Fitting a minibinder to a bacterial ABC transporter ATP-binding protein

The target, from a bacterial ABC transporter ATP-binding protein: MRQRAALIRTLVLKPELLLLDEPFSALDYQTRLNTANDIGNIIKKEHKTAILVTHDISEAVSLGSQVVVLTRRPATVKRVIPVQFPSGLTPLERRNTPEFKTYFNLIWKELTEHA

The starting design, a 70-residue minibinder: MSELARSFNETLLRIKDEKGDVFVAFQLAEGASPEVFEEAKELFSELEESEDEDVREFARVALEILEAAQ

This is the structural model for those sequences.
Amino acid sequence: MRQRAALIRTLVLKPELLLLDEPFSALDYQTRLNTANDIGNIIKKEHKTAILVTHDISEAVSLGSQVVVLTRRPATVKRVIPVQFPSGLTPLERRNTPEFKTYFNLIWKELTEHA
Amino acid sequence: MSELARSFNETLLRIKDEKGDVFVAFQLAEGASPEVFEEAKELFSELEESEDEDVREFARVALEILEAAQ
């Protein structure tokens, strides 16, 4: 029986540590929102540590507690952004907070002012 | 190099050829055992031995993130 391979490039080497390499990139926008929310809640409920690679600012801010911004060419670390939200928020609920808007705008300004 | 470290190294090398900025988000589990933190540190310690300078720089930053979270 073929098992579900819902996420792209998901690596689970230990029960508590995950590497998620662009796991939502093939999904449409609404499915991306729902899937990211579900995965984020599972990671929190299971007490996992996750490292997410994404091209989407909103995914990084909604799912992470530390966001590393890598520039295009050369691909070097440009900035590390600690991300803090009120406790108990799902990734989807994070998107509707003033904190989210602040982090999104900070990252966006960094990228557009240096293009 | 471990399987996880090799996979992460390849991911970072792929990013160098992509046309967009990339974000690496760390979700650090509250109450995670010290073993999880040490395993994550071993991953990035292996990446400090990468042949690629950009991968080595990322590894140093990742280690700083993990140290601050303890």

The site consists largely of the target's strands. The binder's single strand lies between target segments A50 to T54 and S65 to L70, making backbone hydrogen bonds with both, while its three helices cover the surface alongside. All structures and changes in binding described here are computed rather than measured. Each step mutates the running best, which at first is the starting design.

Problem 1. Binder A25, in the strand, rests against target L52 and A60. Choose one label for A25->L: beneficial, detrimental, or neutral.

Solution. Detrimental, in the prediction. Leucine keeps those contacts and also reaches target L63 and G64. It may crowd a space better suited to a methyl group, so alanine stays.

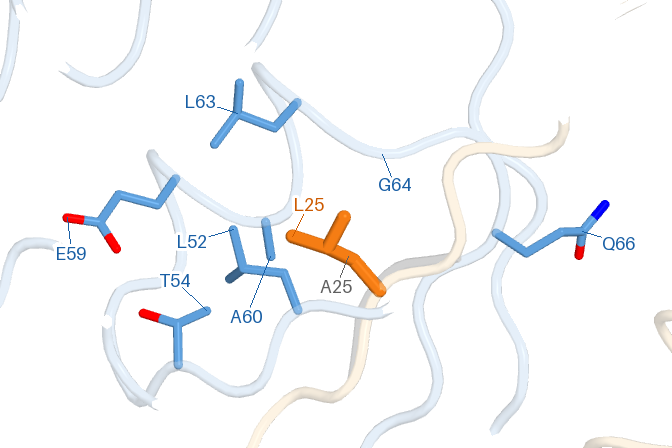
A25->L near target L52, A60, L63 and G64, with the old side chain gray, the new one orange and target residues blue. Each close-up shows one of several predicted models, with close polar atoms joined by dashes; the text goes by what most predictions agree on, which may be fewer bonds.

Problem 2. Binder R14, in the first helix, forms a salt bridge with target D21 but lies near the like charge of target R9. Does R14->Y make the binder stickier?

Solution. No, it is predicted to be less sticky. Tyrosine finds no lasting partner, and losing the salt bridge probably costs more than relieving the repulsion gains.

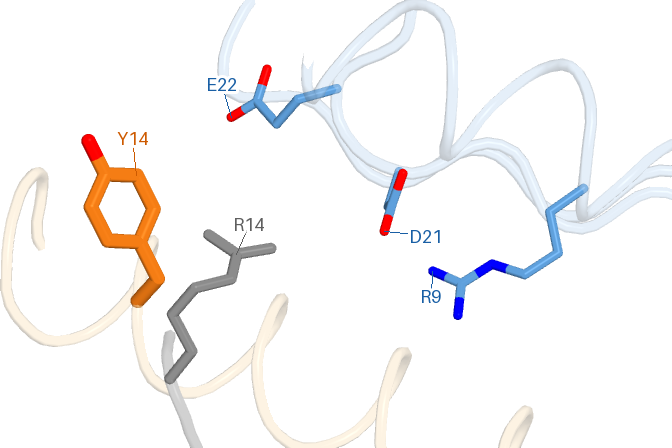
R14->Y with target R9, D21 and E22.

Problem 3. Binder D17, late in the first helix, has no stable contact with the target. Would D17->K hurt the binder's grip?

Solution. Yes, it is expected to weaken binding. Lysine makes no stable contact either. Elsewhere, binder L4 leaves target L19 and binder E30 gains a backbone hydrogen bond to target H47, but these shifts do not clearly explain the result.

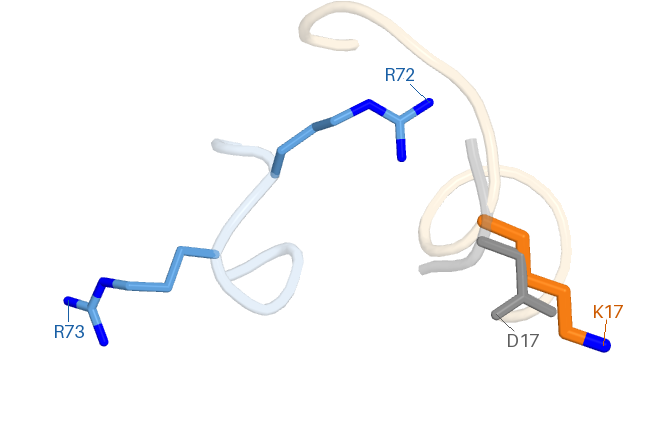
D17->K with target R72 and R73.

Problem 4. Binder L28, in the loop after the strand, only grazes target T49 and S65. How does L28->R alter the interaction?

Solution. The predicted interaction is greatly diminished, and the binder can no longer be placed reliably. Leucine may support the binder's own fold in a way that a long, charged side chain cannot.

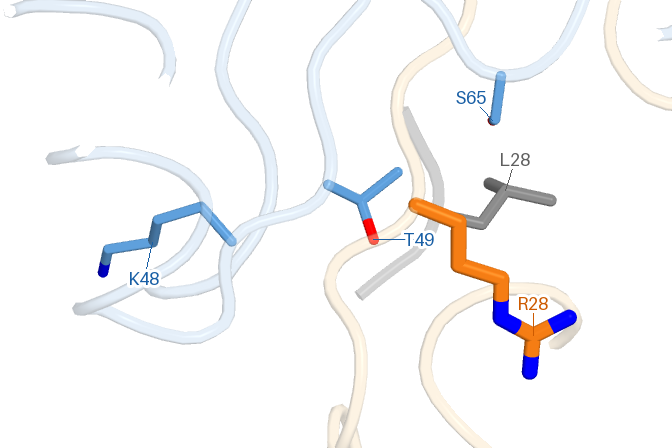
L28->R with target K48, T49 and S65.

Problem 5. Binder F26, in the strand, sets its ring against target I51 and V68. Does F26->W favour binding or disfavour it?

Solution. It strongly disfavours predicted binding. The backbone bonds survive, but tryptophan touches target I51 and Q66 and loses V68, while binder L4 leaves target L13. The larger ring apparently cannot occupy the same hydrophobic seat.

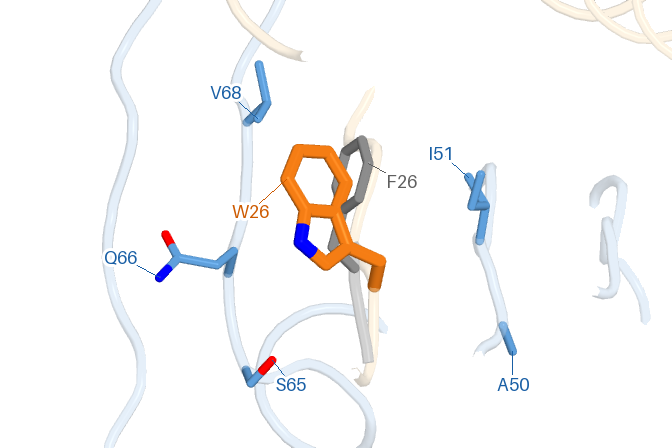
F26->W with target I51, Q66 and V68.

Problem 6. Binder F23, in the strand, nestles among target T54, H55, D56, I57, V69, I107 and L111. Is F23->W beneficial, detrimental, or neutral?

Solution. Severely detrimental, as modelled, with no trustworthy arrangement of the complex. A pocket that surrounds phenylalanine so closely probably lacks room for tryptophan.

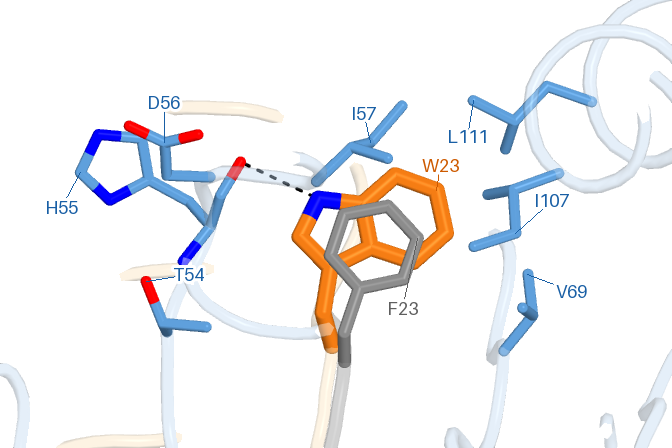
F23->W with target H55, I57, V69, I107 and L111.

Problem 7. Binder T11, in the first helix, touches target D21 and hydrogen-bonds to it. Does T11->S make the binder stickier?

Solution. Yes, stickier by prediction, and S11 enters the running best. Serine keeps both interactions. Binder L12 now meets target V53 and binder L43 meets target L19, although binder L4 loses target L13. Dropping the methyl while keeping the hydroxyl may let the helix settle better.

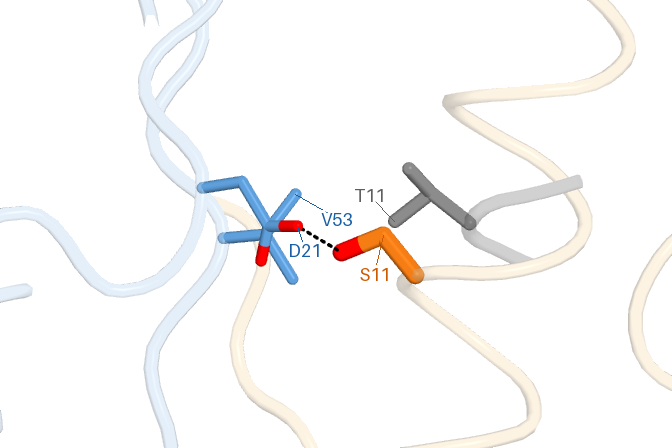
T11->S with target D21 and V53.

Problem 8. Binder Q27, at the end of the strand, pairs through its backbone with target A50. Would Q27->D hurt the binder's grip?

Solution. Yes, computed binding weakens. Aspartate keeps the pairing and also leans on target A50. Binder A40 gains target L17, while binder L43 loses target L19. These contacts offer no clear cause.

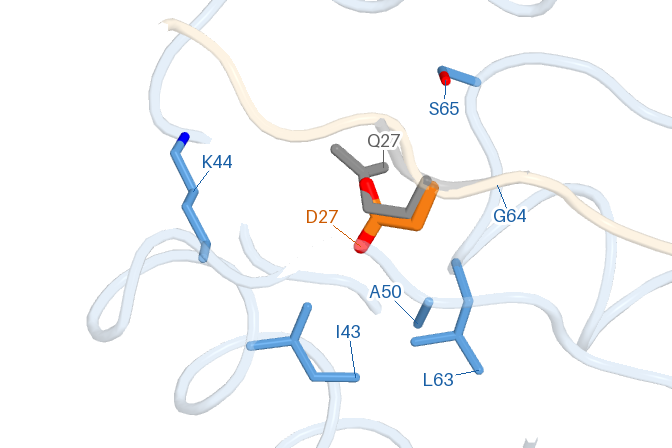
Q27->D with target I43, K44, A50 and S65.

Problem 9. The binder's own D21, at the start of the strand, hydrogen-bonds to the backbone of target R72 and touches target L111. How does D21->Y alter the interaction?

Solution. The predicted interaction is enhanced, and the running best becomes T11->S/D21->Y. Tyrosine gives up the hydrogen bond but lies against target H55 as well as L111. Binder K16 gains target T71, while binder I15 loses target V53. A ring probably suits this partly hydrophobic patch better than a carboxylate.

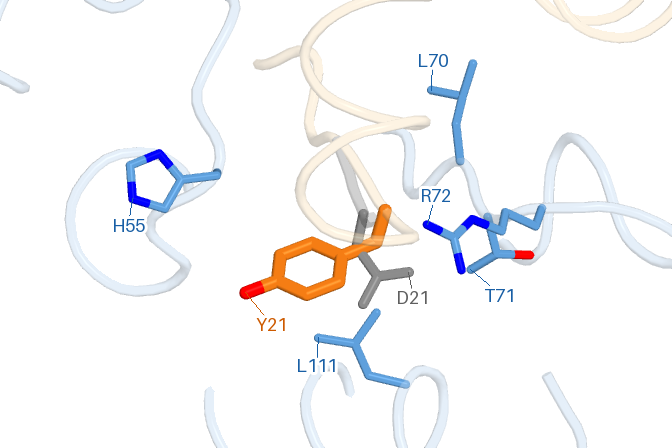
D21->Y with target H55, T71, R72 and L111.

Problem 10. With Y21 in place, binder Q27 still pairs with the backbone of target A50. Does Q27->D favour binding or disfavour it in this setting?

Solution. Neither, it seems: predicted binding is about the same, and glutamine stays. The backbone bond persists. Set beside step 8, this suggests that a mutation's cost can depend on the rest of the binder.

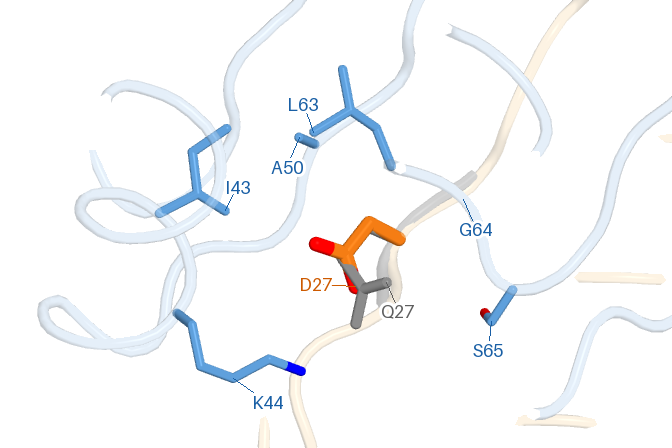
Q27->D in the Y21 binder, with target I43, K44, A50 and S65.

Problem 11. Binder F58, in the third helix, covers target V68 and L70. Choose one label for F58->T: beneficial, detrimental, or neutral.

Solution. Highly detrimental, in the prediction. Threonine holds no target residue, and new contacts from binder L4 and V36 do not compensate. It is probably too short and polar to cover this hydrophobic surface.

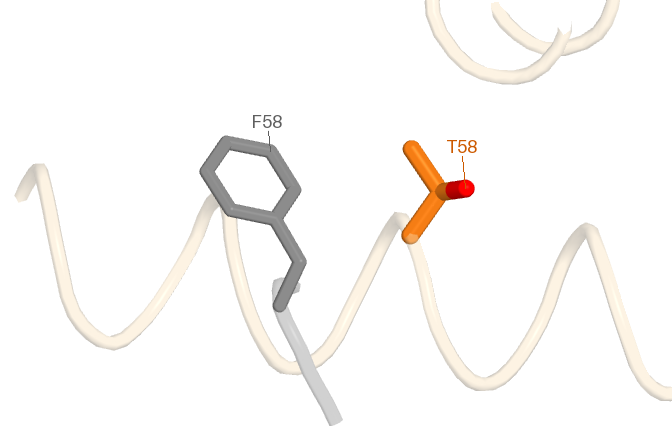
F58->T, with the old binder laid onto the new pose and no target residue close enough to draw.

Problem 12. Binder I15, in the first helix, leans on target E22. Does I15->T make the binder stickier?

Solution. No, it is predicted to be far less sticky, and no dependable bound structure emerges. Threonine is branched like isoleucine but smaller and polar, so hydrophobic bulk may be what seats this part of the helix.

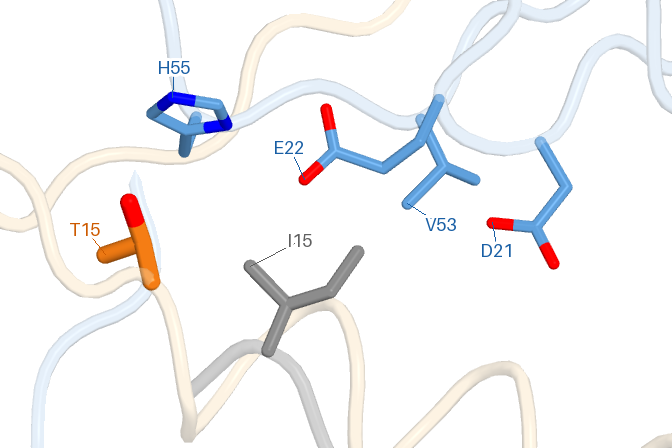
I15->T laid onto the earlier design's pose, with target D21, E22, V53 and H55.

Problem 13. Binder V22, in the strand, meets target L70 through both backbone pairing and packing. Would V22->M hurt the binder's grip?

Solution. Yes, modelled binding weakens sharply. Methionine keeps both interactions, but binder K16 loses target T71 and binder D17 loses a backbone hydrogen bond to target R72. The longer side chain may push the end of the first helix away from that target loop.

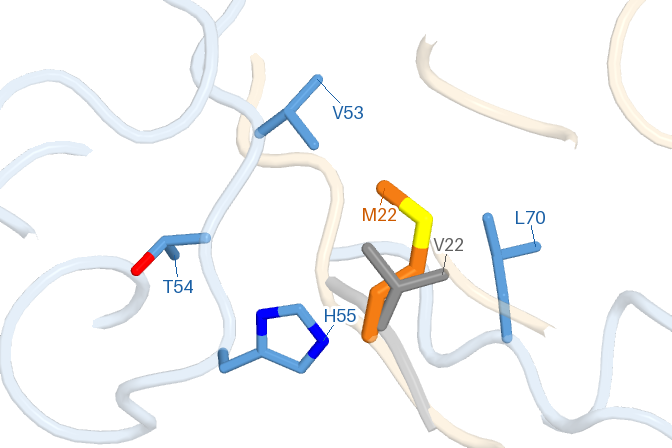
V22->M with target V53, H55 and L70.

Problem 14. Binder K16, in the first helix, rests on target T71. How does K16->D alter the interaction?

Solution. The computed interaction is greatly diminished. Aspartate makes no lasting contact, and binder L12, Y21 and E57 lose target V53, H55 and V77, respectively. Lysine's reach, its charge, or both may help position the binder.

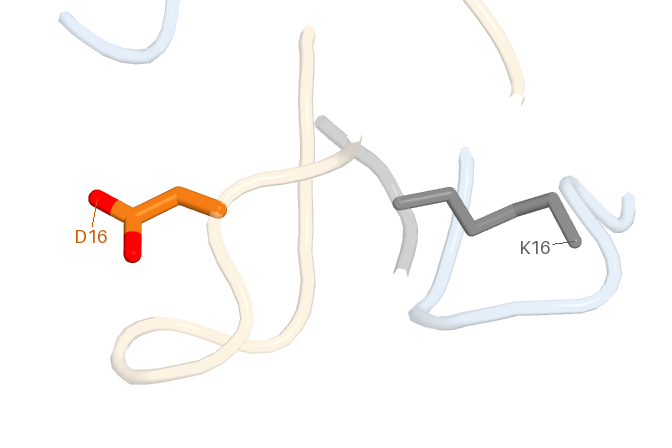
K16->D, with the old binder laid onto the new pose and no target residue near enough to show.

Problem 15. Binder V24, in mid-strand, pairs with the backbone of target V68. Does V24->L favour binding or disfavour it?

Solution. It heavily disfavours predicted binding. Leucine reaches target I51, but among other shifts, binder F8 loses that same residue and binder F26 loses target V68. The new contact seems to come at the price of displacing well-placed rings.

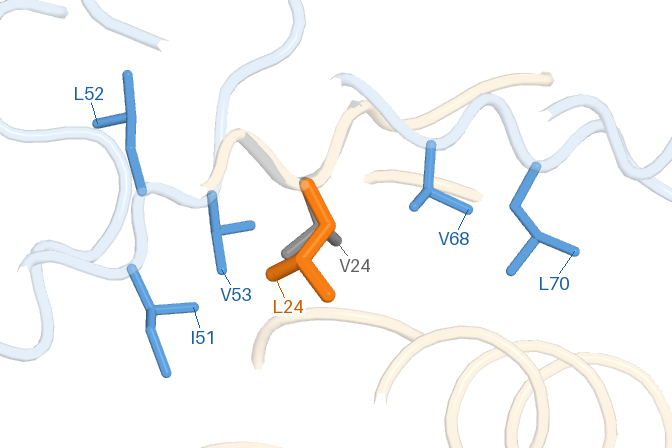
V24->L with target I51, V53, V68 and L70.

Problem 16. Binder A40, in the second helix, just brushes target L17. Is A40->L beneficial, detrimental, or neutral?

Solution. Beneficial, as modelled, and L40 joins the running best. Leucine presses against target L17 and I51, probably filling space that alanine leaves open. Binder L4 gains target L13 and binder Y21 gains target T71, while binder L43 and F44 release target L19 and I51.

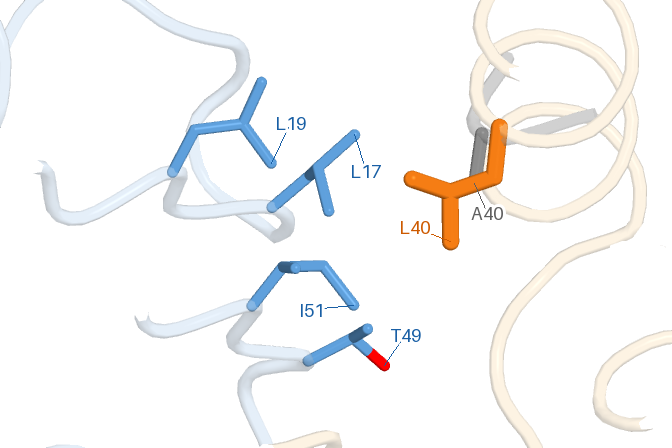
A40->L with target L17, L19, T49 and I51.

Problem 17. Binder D54, in the third helix, skims target L70 to R72 and A75 to V77. Does D54->E make the binder stickier?

Solution. No, it is predicted to be about equally sticky, so aspartate stays. Glutamate forms a salt bridge with target R79, while binder L4 loses target L13. The changes may cancel, or water may blunt the value of the charge pair.

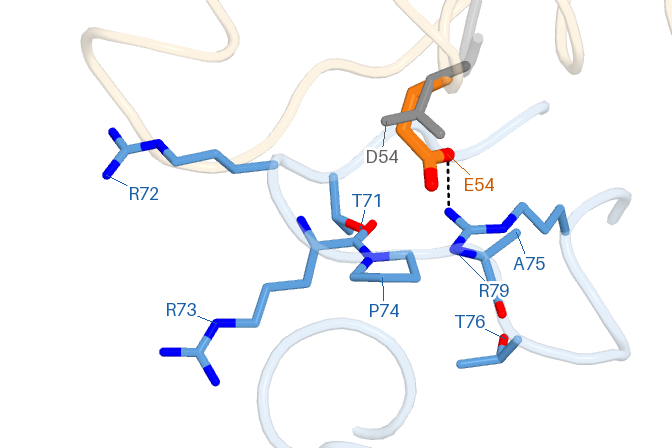
D54->E with target R72, A75, T76 and R79.

Problem 18. Binder F26 still lies on target I51 and V68, its backbone bonded to target S65 and Q66. Would F26->T hurt the binder's grip?

Solution. Yes, binding is expected to be much weaker. Threonine keeps the backbone bonds but loses the ring's packing, and binder V61 also leaves target V68. Together with step 5, this suggests that the site needs a hydrophobic group of about phenylalanine's size.

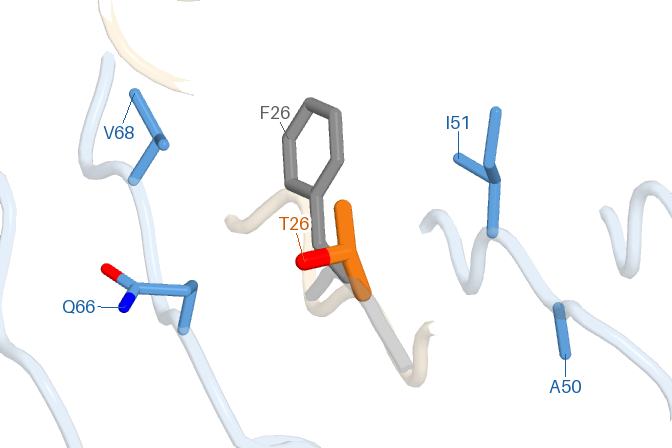
F26->T with target I51, Q66 and V68.

The overall best design carries T11->S/D21->Y/A40->L and is predicted to bind far better than the start: MSELARSFNESLLRIKDEKGYVFVAFQLAEGASPEVFEELKELFSELEESEDEDVREFARVALEILEAAQ

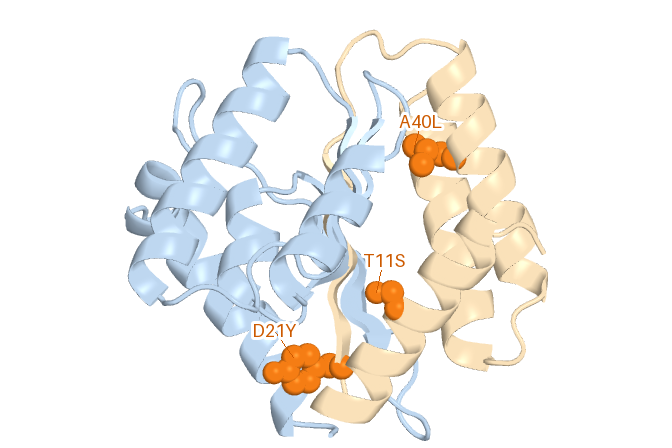
The final complex, with the target pale blue, the binder pale orange and the side chains changed by T11->S/D21->Y/A40->L as orange spheres.

The predictions favour a binder whose strand pairs with the target on both sides and whose side chains fit closely. Binder F23 fills the pocket lined by target I57, V69, I107 and L111, binder F26 covers target I51 and V68, and binder F58 covers target V68 and L70. Along the binder's strand, they favour an aromatic ring at 21, compact valines at 22 and 24, and alanine at 25. Elsewhere on the binder, they favour a small hydroxyl at 11 and arginine at 14 facing target D21, isoleucine at 15, lysine at 16, leucine at 28, and leucine at 40 reaching target L17 and I51.

They argue against enlarging binder positions 22 to 26, replacing the hydrophobic residues at 15, 26, 28 or 58 with polar ones, and reversing the charges at 16 or 17. Added bulk appears to help where space is open, but a new contact, even a salt bridge, does not by itself improve predicted binding.